An arginine juts from a strand of this target, positively charged, with oily residues for neighbours and an acid not far away. What should a binder place against it? The target is ribonuclease H from Actinomycetes, an enzyme that cuts the RNA strand of RNA–DNA hybrids, and the binder is a small designed protein of 88 residues.

Target sequence: MILAATDGATLPTNPGPAAWAFVLDDDGTPGVPVSGAIGWGTNQIAELTAVREVLKATTGPIEIRSDSLYAIKCLTIWHHRWRVNGWLNAKKRPVENRALIEEILGLLGGRDVRFVHVKAHQVGGDPYNAVADRAANAAARACRATRPPEPPFGELDLGLR

Starting binder sequence: QRLLELLDELGELVFRFRLPIRGANGSDGDRPRYRDHRLRIRLVERDDVEYVEISFGNPRIRVEQEDTDESFRWARDVVEELAEAADQ

That arginine is Arg114 of the target. It belongs to a strand running through Val113, Phe115 and His117, entered from a loop that holds Gly109, Gly110 and Asp112. Beside the strand lies a helix offering Ile72, Thr76, Ile77, His80 and Arg81, with Val84 near its end. The binder lays its own strand, residues 61 to 65, alongside the target's strand, and sets its second helix, including Trp74 and Glu81, against the target's helix.

All structures here are models, and all outcomes are computed changes in binding, not laboratory measurements. In each round, mutations are made to the working design, which is replaced only when a variant outperforms it. Try to answer each question before reading on.

## Round 1: positions 63 and 67

What happens with methionine in place of Val63, in the middle of the binder's pairing strand, and alanine in place of Asp67, in the loop after it?

Prediction: the pair outperforms the starting design in silico, and both mutations are carried forward. Val63 sits against the target's Ile72, Thr76 and Phe115. Met63 keeps the first two and exchanges Phe115 for Ile77. Position 67 has no steady contact before or after. Perhaps methionine's longer side chain suits this oily patch, but the two changes came together.

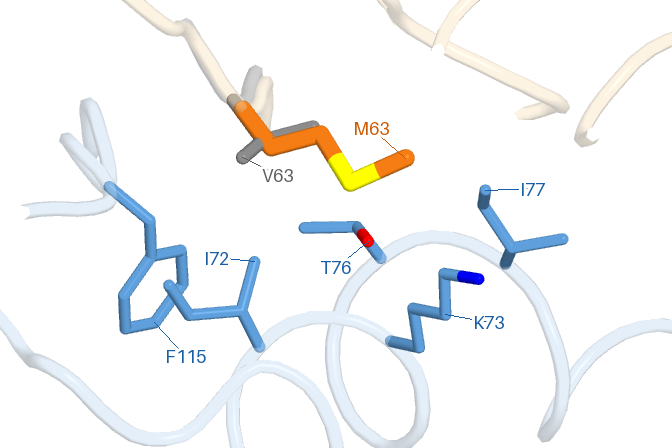
Methionine in place of Val63, near the target's Ile72, Lys73, Thr76, Ile77 and Phe115; the old side chain is gray, the new one orange and the target's residues blue. Throughout, dashed lines are the polar contacts of just the one model drawn; the text counts only contacts that most of the models share.

## Round 2: positions 21 and 46

Arg46 of the binder lies close to Arg114, positive beside positive. Does glutamate in place of Arg46 help, alongside valine in place of Ile21 in a loop?

Prediction: this variant underperforms by a wide margin in silico, so the working design stays. Glu46 does form a salt bridge with Arg114, where Arg46 only rested against it. But it also brings a negative charge near the target's Glu63, and that repulsion may be part of the cost. Position 21 has no steady contact in either version.

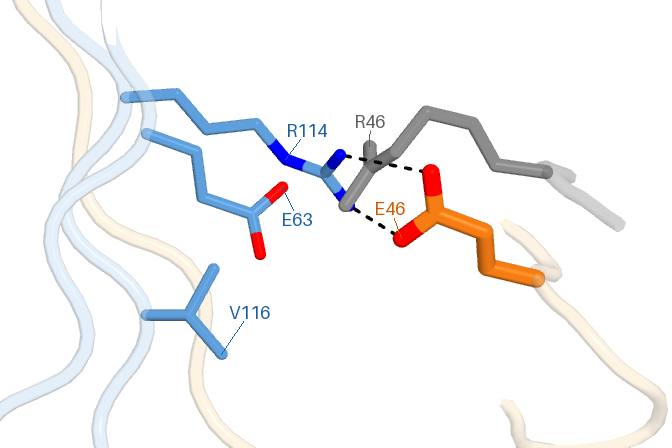
Glutamate in place of Arg46, near the target's Glu63, Arg114 and Val116.

## Round 3: positions 62 and 81

Can an aromatic ring stand in for a charge? Take phenylalanine in place of Arg62, on the pairing strand, and tyrosine in place of Glu81, on the second helix.

Prediction: far from matching the working design, the double mutant badly underperforms in silico, and neither mutation is kept. Arg62 has a salt bridge with Asp112, a side-chain hydrogen bond to the backbone of Val113, and backbone pairing with Val113 and Phe115. Glu81 hydrogen-bonds to the target's Trp78. The variant's placement is too uncertain for its new contacts to be read. One likely factor is that phenylalanine cannot answer the charge of Asp112.

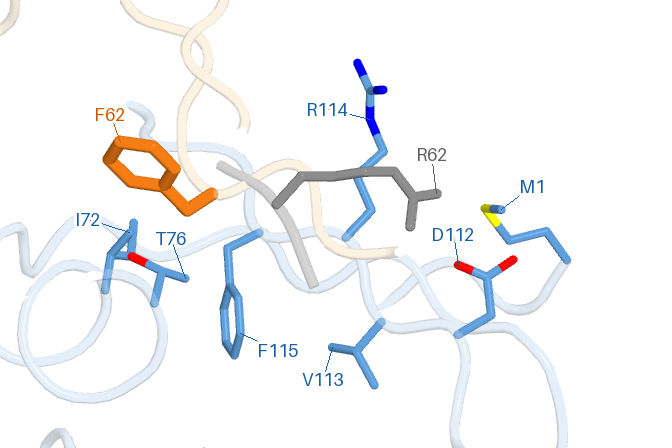
Phenylalanine in place of Arg62, near the target's Met1, Ile72, Thr76, Asp112, Val113, Arg114 and Phe115.

## Round 4: positions 56 and 62

Suppose position 62 stays polar but gives up its charge: glutamine in place of Arg62, with leucine in place of Phe56 on the neighbouring strand. Is that gentler?

Prediction: it still underperforms heavily in silico, and the working design is unchanged. Leu56 keeps everything Phe56 had, namely contact with Ile77 and His80 and a backbone hydrogen bond to His80. Gln62 keeps its backbone pairing and its contact with Arg114, but loses the salt bridge with Asp112 and the side-chain bond to Val113. The binder's Arg60 picks up a salt bridge with Asp112, while Glu70 loses one with Lys119 and Glu81 its bond to Trp78. The missing charge at 62 may matter most, though this round alone cannot prove it.

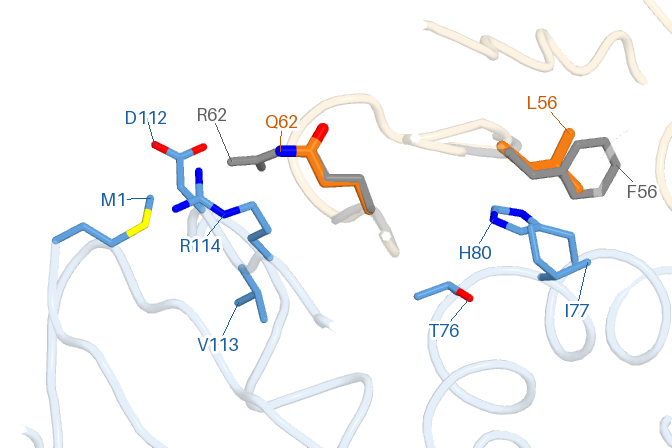
Glutamine in place of Arg62 and leucine in place of Phe56, near the target's Met1, Thr76, Ile77, His80, Asp112, Val113 and Arg114.

## Round 5: positions 56 and 85

Leucine in place of Phe56 returns, now with leucine in place of Ala85 near the end of the second helix. What does the new partner change?

Prediction: this time the variant outperforms the working design in silico, and both leucines are carried forward. Leu56 keeps its backbone bond to His80 and its contact there, but not the one with Ile77. Leu85 stays against the target's Arg81 and adds Val84, which a larger oily side chain could plausibly explain. Elsewhere, Trp74 gains Ile77 as Met63 loses it, Gln65 swaps a bond to His117 for contact with Leu69, and Glu70 again loses Lys119. Since Leu56 is acceptable here, suspicion for the previous round shifts towards Gln62.

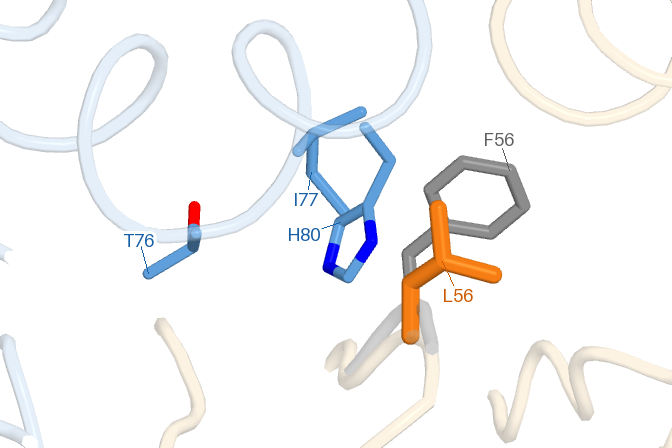
Leucine in place of Phe56, near the target's Thr76, Ile77 and His80.

## Round 6: positions 62 and 64

What if glutamine in place of Arg62 is paired with aspartate in place of Glu64, an acid for an acid two residues along the strand?

Prediction: in silico the pair falls far short of the working design, which remains in place. Glu64 rests against Arg114 and pairs through its backbone with Phe115 and His117. With the variant's pose unreliable, nobody can say which of these contacts survive. Losing the positive charge that faces Asp112 is again a reasonable suspect, but the shorter acid is not cleared.

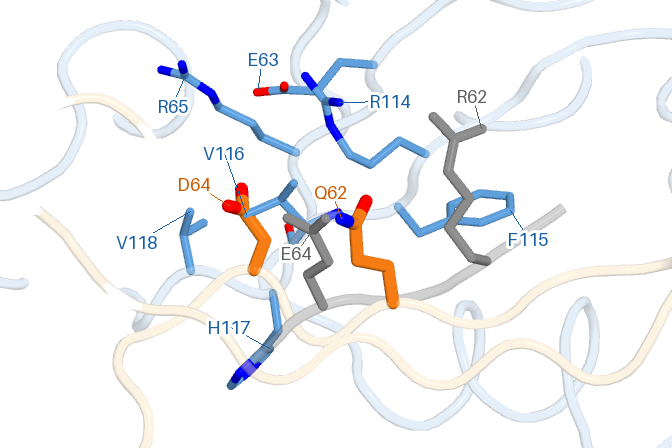
Glutamine in place of Arg62 and aspartate in place of Glu64, laid onto the earlier design's pose, near the target's Glu63, Arg65, Arg114, Phe115, Val116, His117 and Val118.

## Round 7: positions 61 and 65

Ile61 touches Leu108 and Val113 of the target. Could a long charged side chain do better there? The mutations are arginine in place of Ile61 and valine in place of Gln65.

Prediction: no, the variant plainly underperforms in silico, and neither mutation is adopted. Arg61 still touches Leu108 and gains a side-chain hydrogen bond to the backbone of Gly109, but it leaves Val113. Val65 trades Leu69 for His117, and Leu85 loses Val84. A charged group among oily neighbours may cost more than one new bond repays.

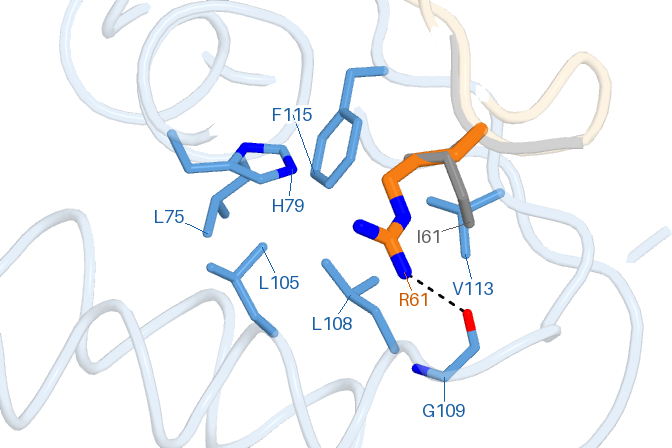
Arginine in place of Ile61, near the target's Leu75, His79, Leu105, Leu108, Gly109, Val113 and Phe115.

## Round 8: positions 39 and 56

How much polarity will the middle of the binder's sheet accept? Here glutamine takes the place of Leu39, and lysine the place of Leu56.

Prediction: the variant underperforms severely in silico, and the working design holds. Leu39 only grazes Ile77, whereas Leu56 lies against His80 and bonds to it through its backbone. The mutant's position on the target cannot be trusted, so its contacts stay unknown. Putting a charge where an oily side chain sat is a plausible cause, though glutamine came with it.

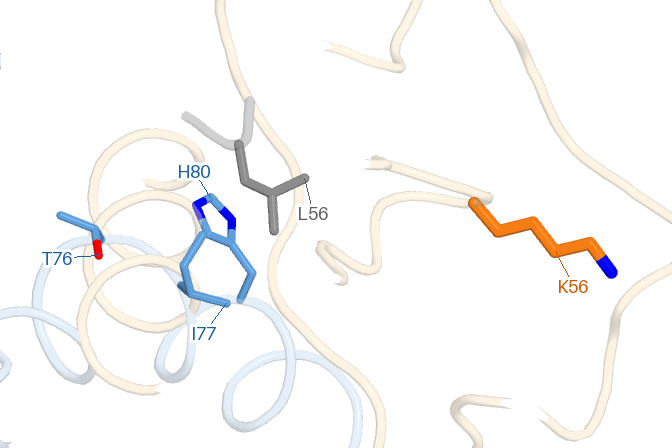
Lysine in place of Leu56, laid onto the earlier design's pose, near the target's Thr76, Ile77 and His80.

## Round 9: positions 60 and 62

Two arginines approach the target's loop. What follows from phenylalanine in place of Arg60 and threonine in place of Arg62?

Prediction: computed binding drops sharply, the pair underperforms, and both arginines stay. Phe60 preserves the backbone pairing with Val113, and Thr62 preserves its pairing with Val113 and Phe115. Gone are Arg62's salt bridge with Asp112, its side-chain bond to Val113 and its contact with Arg114. Arg46 also leaves Arg114, while Glu64 gains Val116. Backbone pairing alone seems not to be enough, perhaps because threonine is short and uncharged.

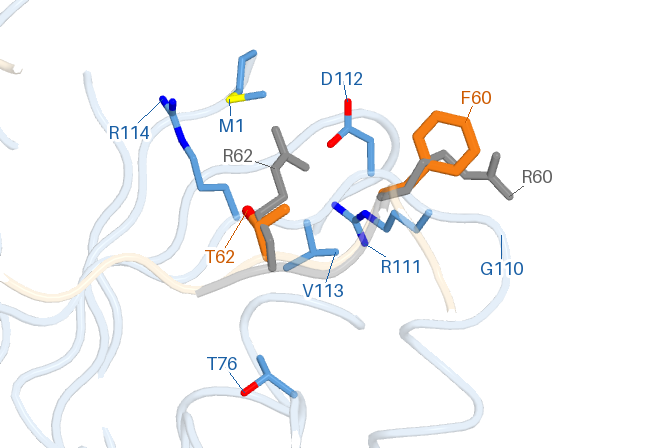
Threonine in place of Arg62 and phenylalanine in place of Arg60, near the target's Met1, Thr76, Gly110, Arg111, Asp112, Val113 and Arg114.

## Round 10: positions 64 and 87

Does Glu64 need its charge? Try valine in place of Glu64, with arginine in place of Asp87 near the binder's tail.

Prediction: the variant performs on a par with the working design in silico, so nothing is carried forward. Val64 keeps the backbone pairing and the contact with Arg114, and adds Val116. Arg46 gains a salt bridge with Glu63 but comes near the target's Arg65 and leaves Arg114. Arg62 gives up its side-chain bond to Val113 and its own contact with Arg114. Position 87 has no steady contact either way. These gains and losses may roughly cancel.

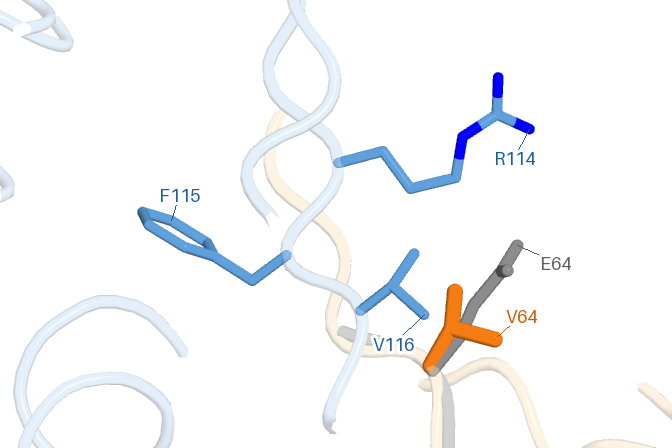
Valine in place of Glu64, near the target's Arg114, Phe115 and Val116.

## Round 11: positions 46 and 64

Now the charge at 64 is reversed, with arginine in place of Glu64, while phenylalanine goes in place of Arg46. Will Arg114 accept the company?

Prediction: a large loss in silico; the variant underperforms and is set aside. In the working design, Arg46 and Glu64 both rest against Arg114, and Glu64 also pairs through its backbone with Phe115 and His117. No dependable pose emerges for the mutant. Arginine at 64 would probably be repelled by Arg114, but the loss of Arg46 could contribute as much.

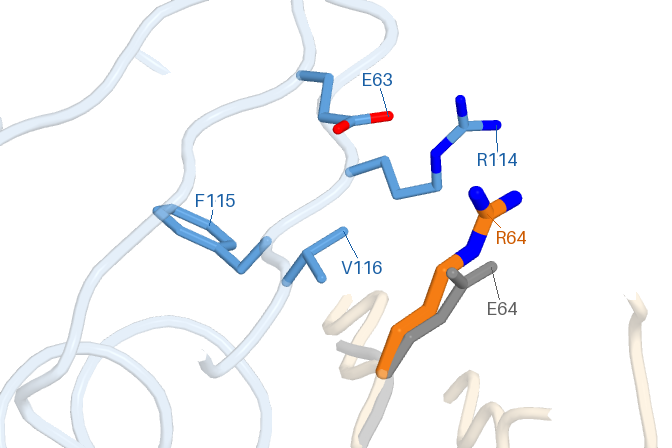
Arginine in place of Glu64, laid onto the earlier design's pose, near the target's Glu63, Arg114, Phe115 and Val116.

## Round 12: positions 60 and 61

Would more oil and more bulk help beside the glycine loop? The mutations are leucine in place of Arg60 and tyrosine in place of Ile61.

Prediction: they underperform by a large margin in silico, and the working design keeps its arginine and isoleucine. Arg60 pairs through its backbone with Val113, and Ile61 touches Leu108 and Val113. What replaces those contacts is unclear, because the model cannot settle the variant on the target. Tyrosine may simply be too large here, though leucine at 60 shares the blame.

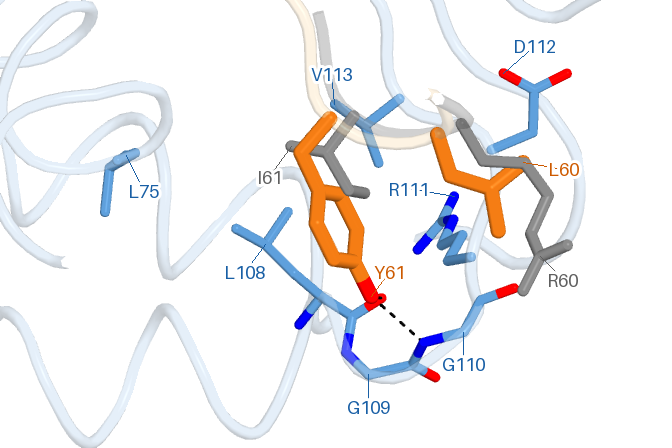
Tyrosine in place of Ile61 and leucine in place of Arg60, near the target's Leu75, Leu108, Gly109, Gly110, Arg111, Asp112 and Val113.

## Round 13: positions 20 and 61

Methionine in place of Ile61 stays oily but gains length. How does it fare with isoleucine in place of Pro20, on the binder's first strand?

Prediction: the outcome is far below the working design in silico, and both mutations are dropped. Met61 keeps Leu108 and reaches Thr76, but loses Val113. Ile20 hardly meets Val84, which Pro20 had covered. Met63 gains Ile77 as Trp74 loses it, and Gln65 leaves Leu69 to bond with His117. So mixed a set of contacts does not explain so large a drop.

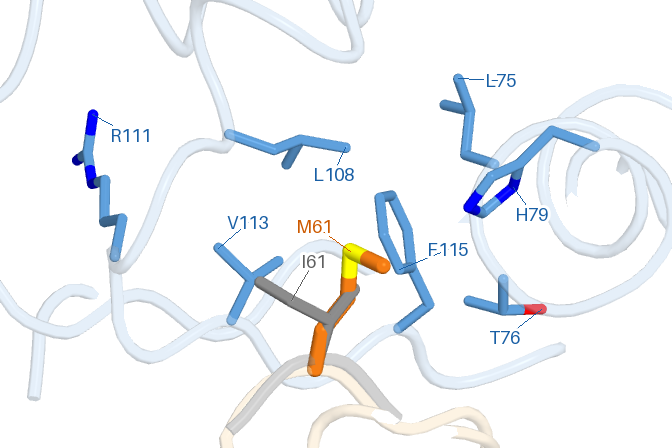
Methionine in place of Ile61, near the target's Leu75, Thr76, His79, Leu108, Arg111, Val113 and Phe115.

## Round 14: positions 37 and 65

What if two side chains shrink: serine in place of His37, on the binder's second strand, and asparagine in place of Gln65?

Prediction: the smaller pair underperforms markedly in silico, a large setback, and is not kept. His37 lies against the target's His80, and Ser37 has no steady contact at all. Asn65 gives up Leu69 for a hydrogen bond to His117. Serine is probably too small to cover His80, but asparagine's share cannot be separated.

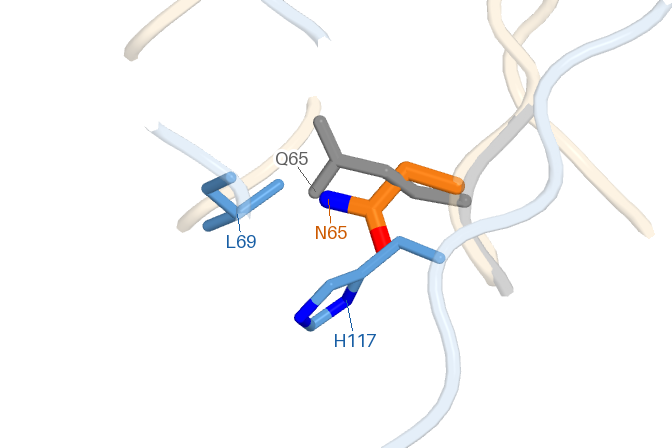
Asparagine in place of Gln65, near the target's Leu69 and His117.

## Round 15: positions 24 and 57

Gly57 of the binder barely meets His80. Is there something to win with asparagine in place of Gly57, plus tyrosine in place of Ala24 in a loop?

Prediction: about level with the working design in silico, so neither mutation is adopted. Asn57 gains a hydrogen bond to His80 and rests against it, while position 24 stays free of steady contact. Arg22 newly pairs with Val84 through its backbone and Arg35 touches it too, but Pro20 leaves Val84, Gln65 leaves Leu69 and Trp74 leaves Ile77. The new bond may be offset by these losses.

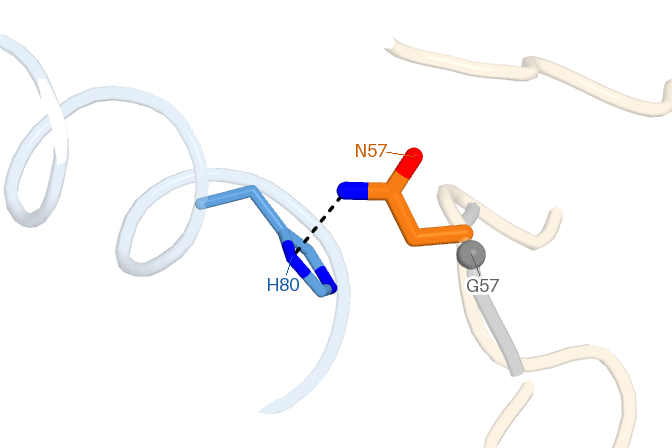
Asparagine in place of Gly57, near the target's His80.

## Round 16: positions 37 and 61

Both positions have been tested before. What now, with leucine in place of His37 and valine in place of Ile61?

Prediction: the variant outperforms the working design in silico, and both mutations are carried forward. Leu37 still covers His80. Val61 keeps Leu108 and exchanges Val113 for Phe115. At the far edge, Ile21 reaches Val84 and Arg22 pairs with it, while Pro20 and Leu85 let it go and Arg35 comes near the target's Arg83. Compact, oily side chains seem to suit both places, though the two were not tested apart.

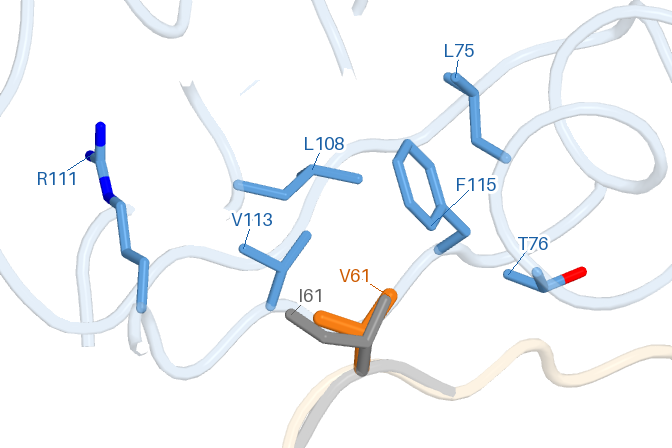
Valine in place of Ile61, near the target's Leu75, Thr76, Leu108, Arg111, Val113 and Phe115.

## Round 17: positions 21 and 40

The target's Arg83 lies near the binder's loop. Can an acid exploit it? The mutations are aspartate in place of Ile21 and valine in place of Arg40.

Prediction: it neither outperforms nor underperforms in silico, and the working design stands. Asp21 swaps contact with Val84 for a salt bridge with Arg83, while position 40 has no steady contact. Pro20 regains Val84 and Asn58 gains a side-chain bond to the backbone of Gly109, but Arg22 loses its pairing with Val84 and Arg35 its contact there. One attraction gained for other contacts lost may explain the balance.

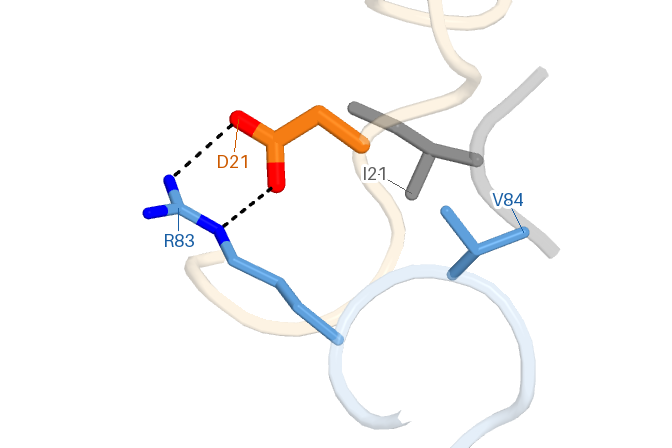
Aspartate in place of Ile21, near the target's Arg83 and Val84.

## Round 18: positions 19 and 81

Position 81 carries an acid on the binder and an arginine on the target. What follows from arginine in place of the binder's Glu81, with alanine in place of Leu19?

Prediction: the variant clearly underperforms in silico, and both original residues stay. Glu81 forms a salt bridge with the target's Arg81, whereas the binder's new arginine scarcely meets it. Ala19 retains only a trace of Leu19's contact with Val84. Ile21, Arg22 and Arg35 also lose Val84, while Leu85 regains it and Asn58 bonds to Gly109. Two positive charges facing each other would be expected to repel, but the smaller residue at 19 may add to the loss.

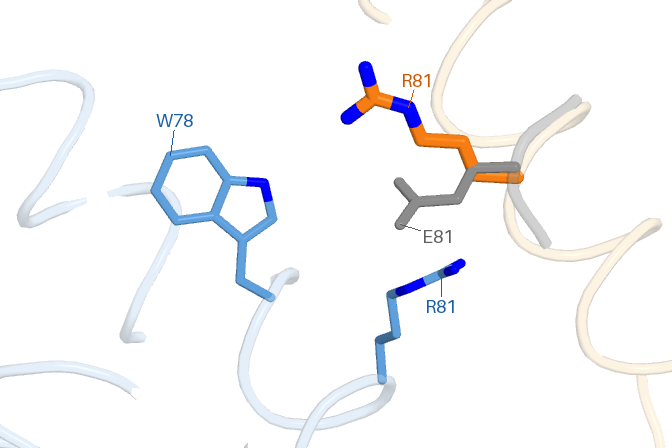
Arginine in place of the binder's Glu81, near the target's Trp78 and Arg81.

## What the site asks for

The best design overall is the working design left by round 16. It carries Leu37, Leu56, Val61, Met63, Ala67 and Leu85, and it outperforms the starting binder by a wide margin in silico.

Final binder sequence: QRLLELLDELGELVFRFRLPIRGANGSDGDRPRYRDLRLRIRLVERDDVEYVEISLGNPRVRMEQEATDESFRWARDVVEELAELADQ

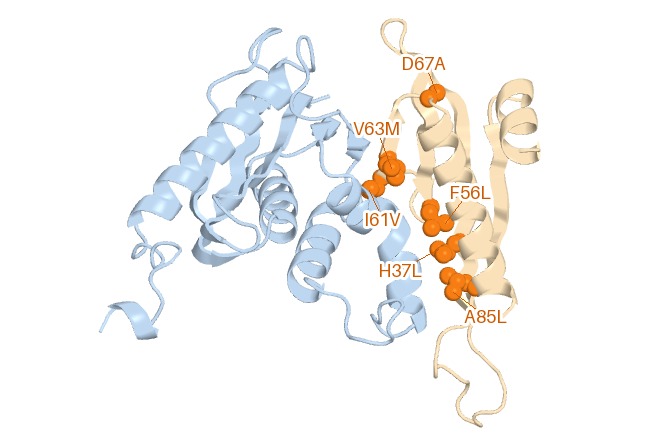
The whole final complex, with the target pale blue, the binder pale orange and the side chains that differ from the start shown as orange spheres.

What do the predictions favor? First, a long positive side chain at binder position 62, facing Asp112. Phenylalanine, glutamine and threonine all bring large losses there, always alongside another mutation, yet the case is the strongest of the set. Arginine also looks worth keeping at 46 and 60, although every replacement there had a partner that could share the blame.

Next, oily side chains of the right size. Positions 37 and 56 favor leucine over His80, while serine at 37 and lysine at 56 appear in variants that fall far behind. Position 61 favors a compact, branched residue against Leu108: valine or isoleucine, rather than arginine, tyrosine or methionine. Methionine at 63 and leucine at 85 belong to winning pairs, so their separate worth is unproven.

Charge needs care around the target's arginines. An acid at binder position 81 suits the target's Arg81, and arginine there looks unwise. At 64, glutamate or valine appears acceptable, while arginine, beside Arg114, is a poor bet. An acid at 46 attracts Arg114 but also meets Glu63. Position 21 seems tolerant, taking isoleucine or aspartate with little predicted difference.

The broad advice is to keep the strand pairing along Val113 and Phe115, answer Asp112 with arginine, cover His80 and Leu108 with modest oily residues, and avoid stacking positive charge against positive charge without a compensating contact.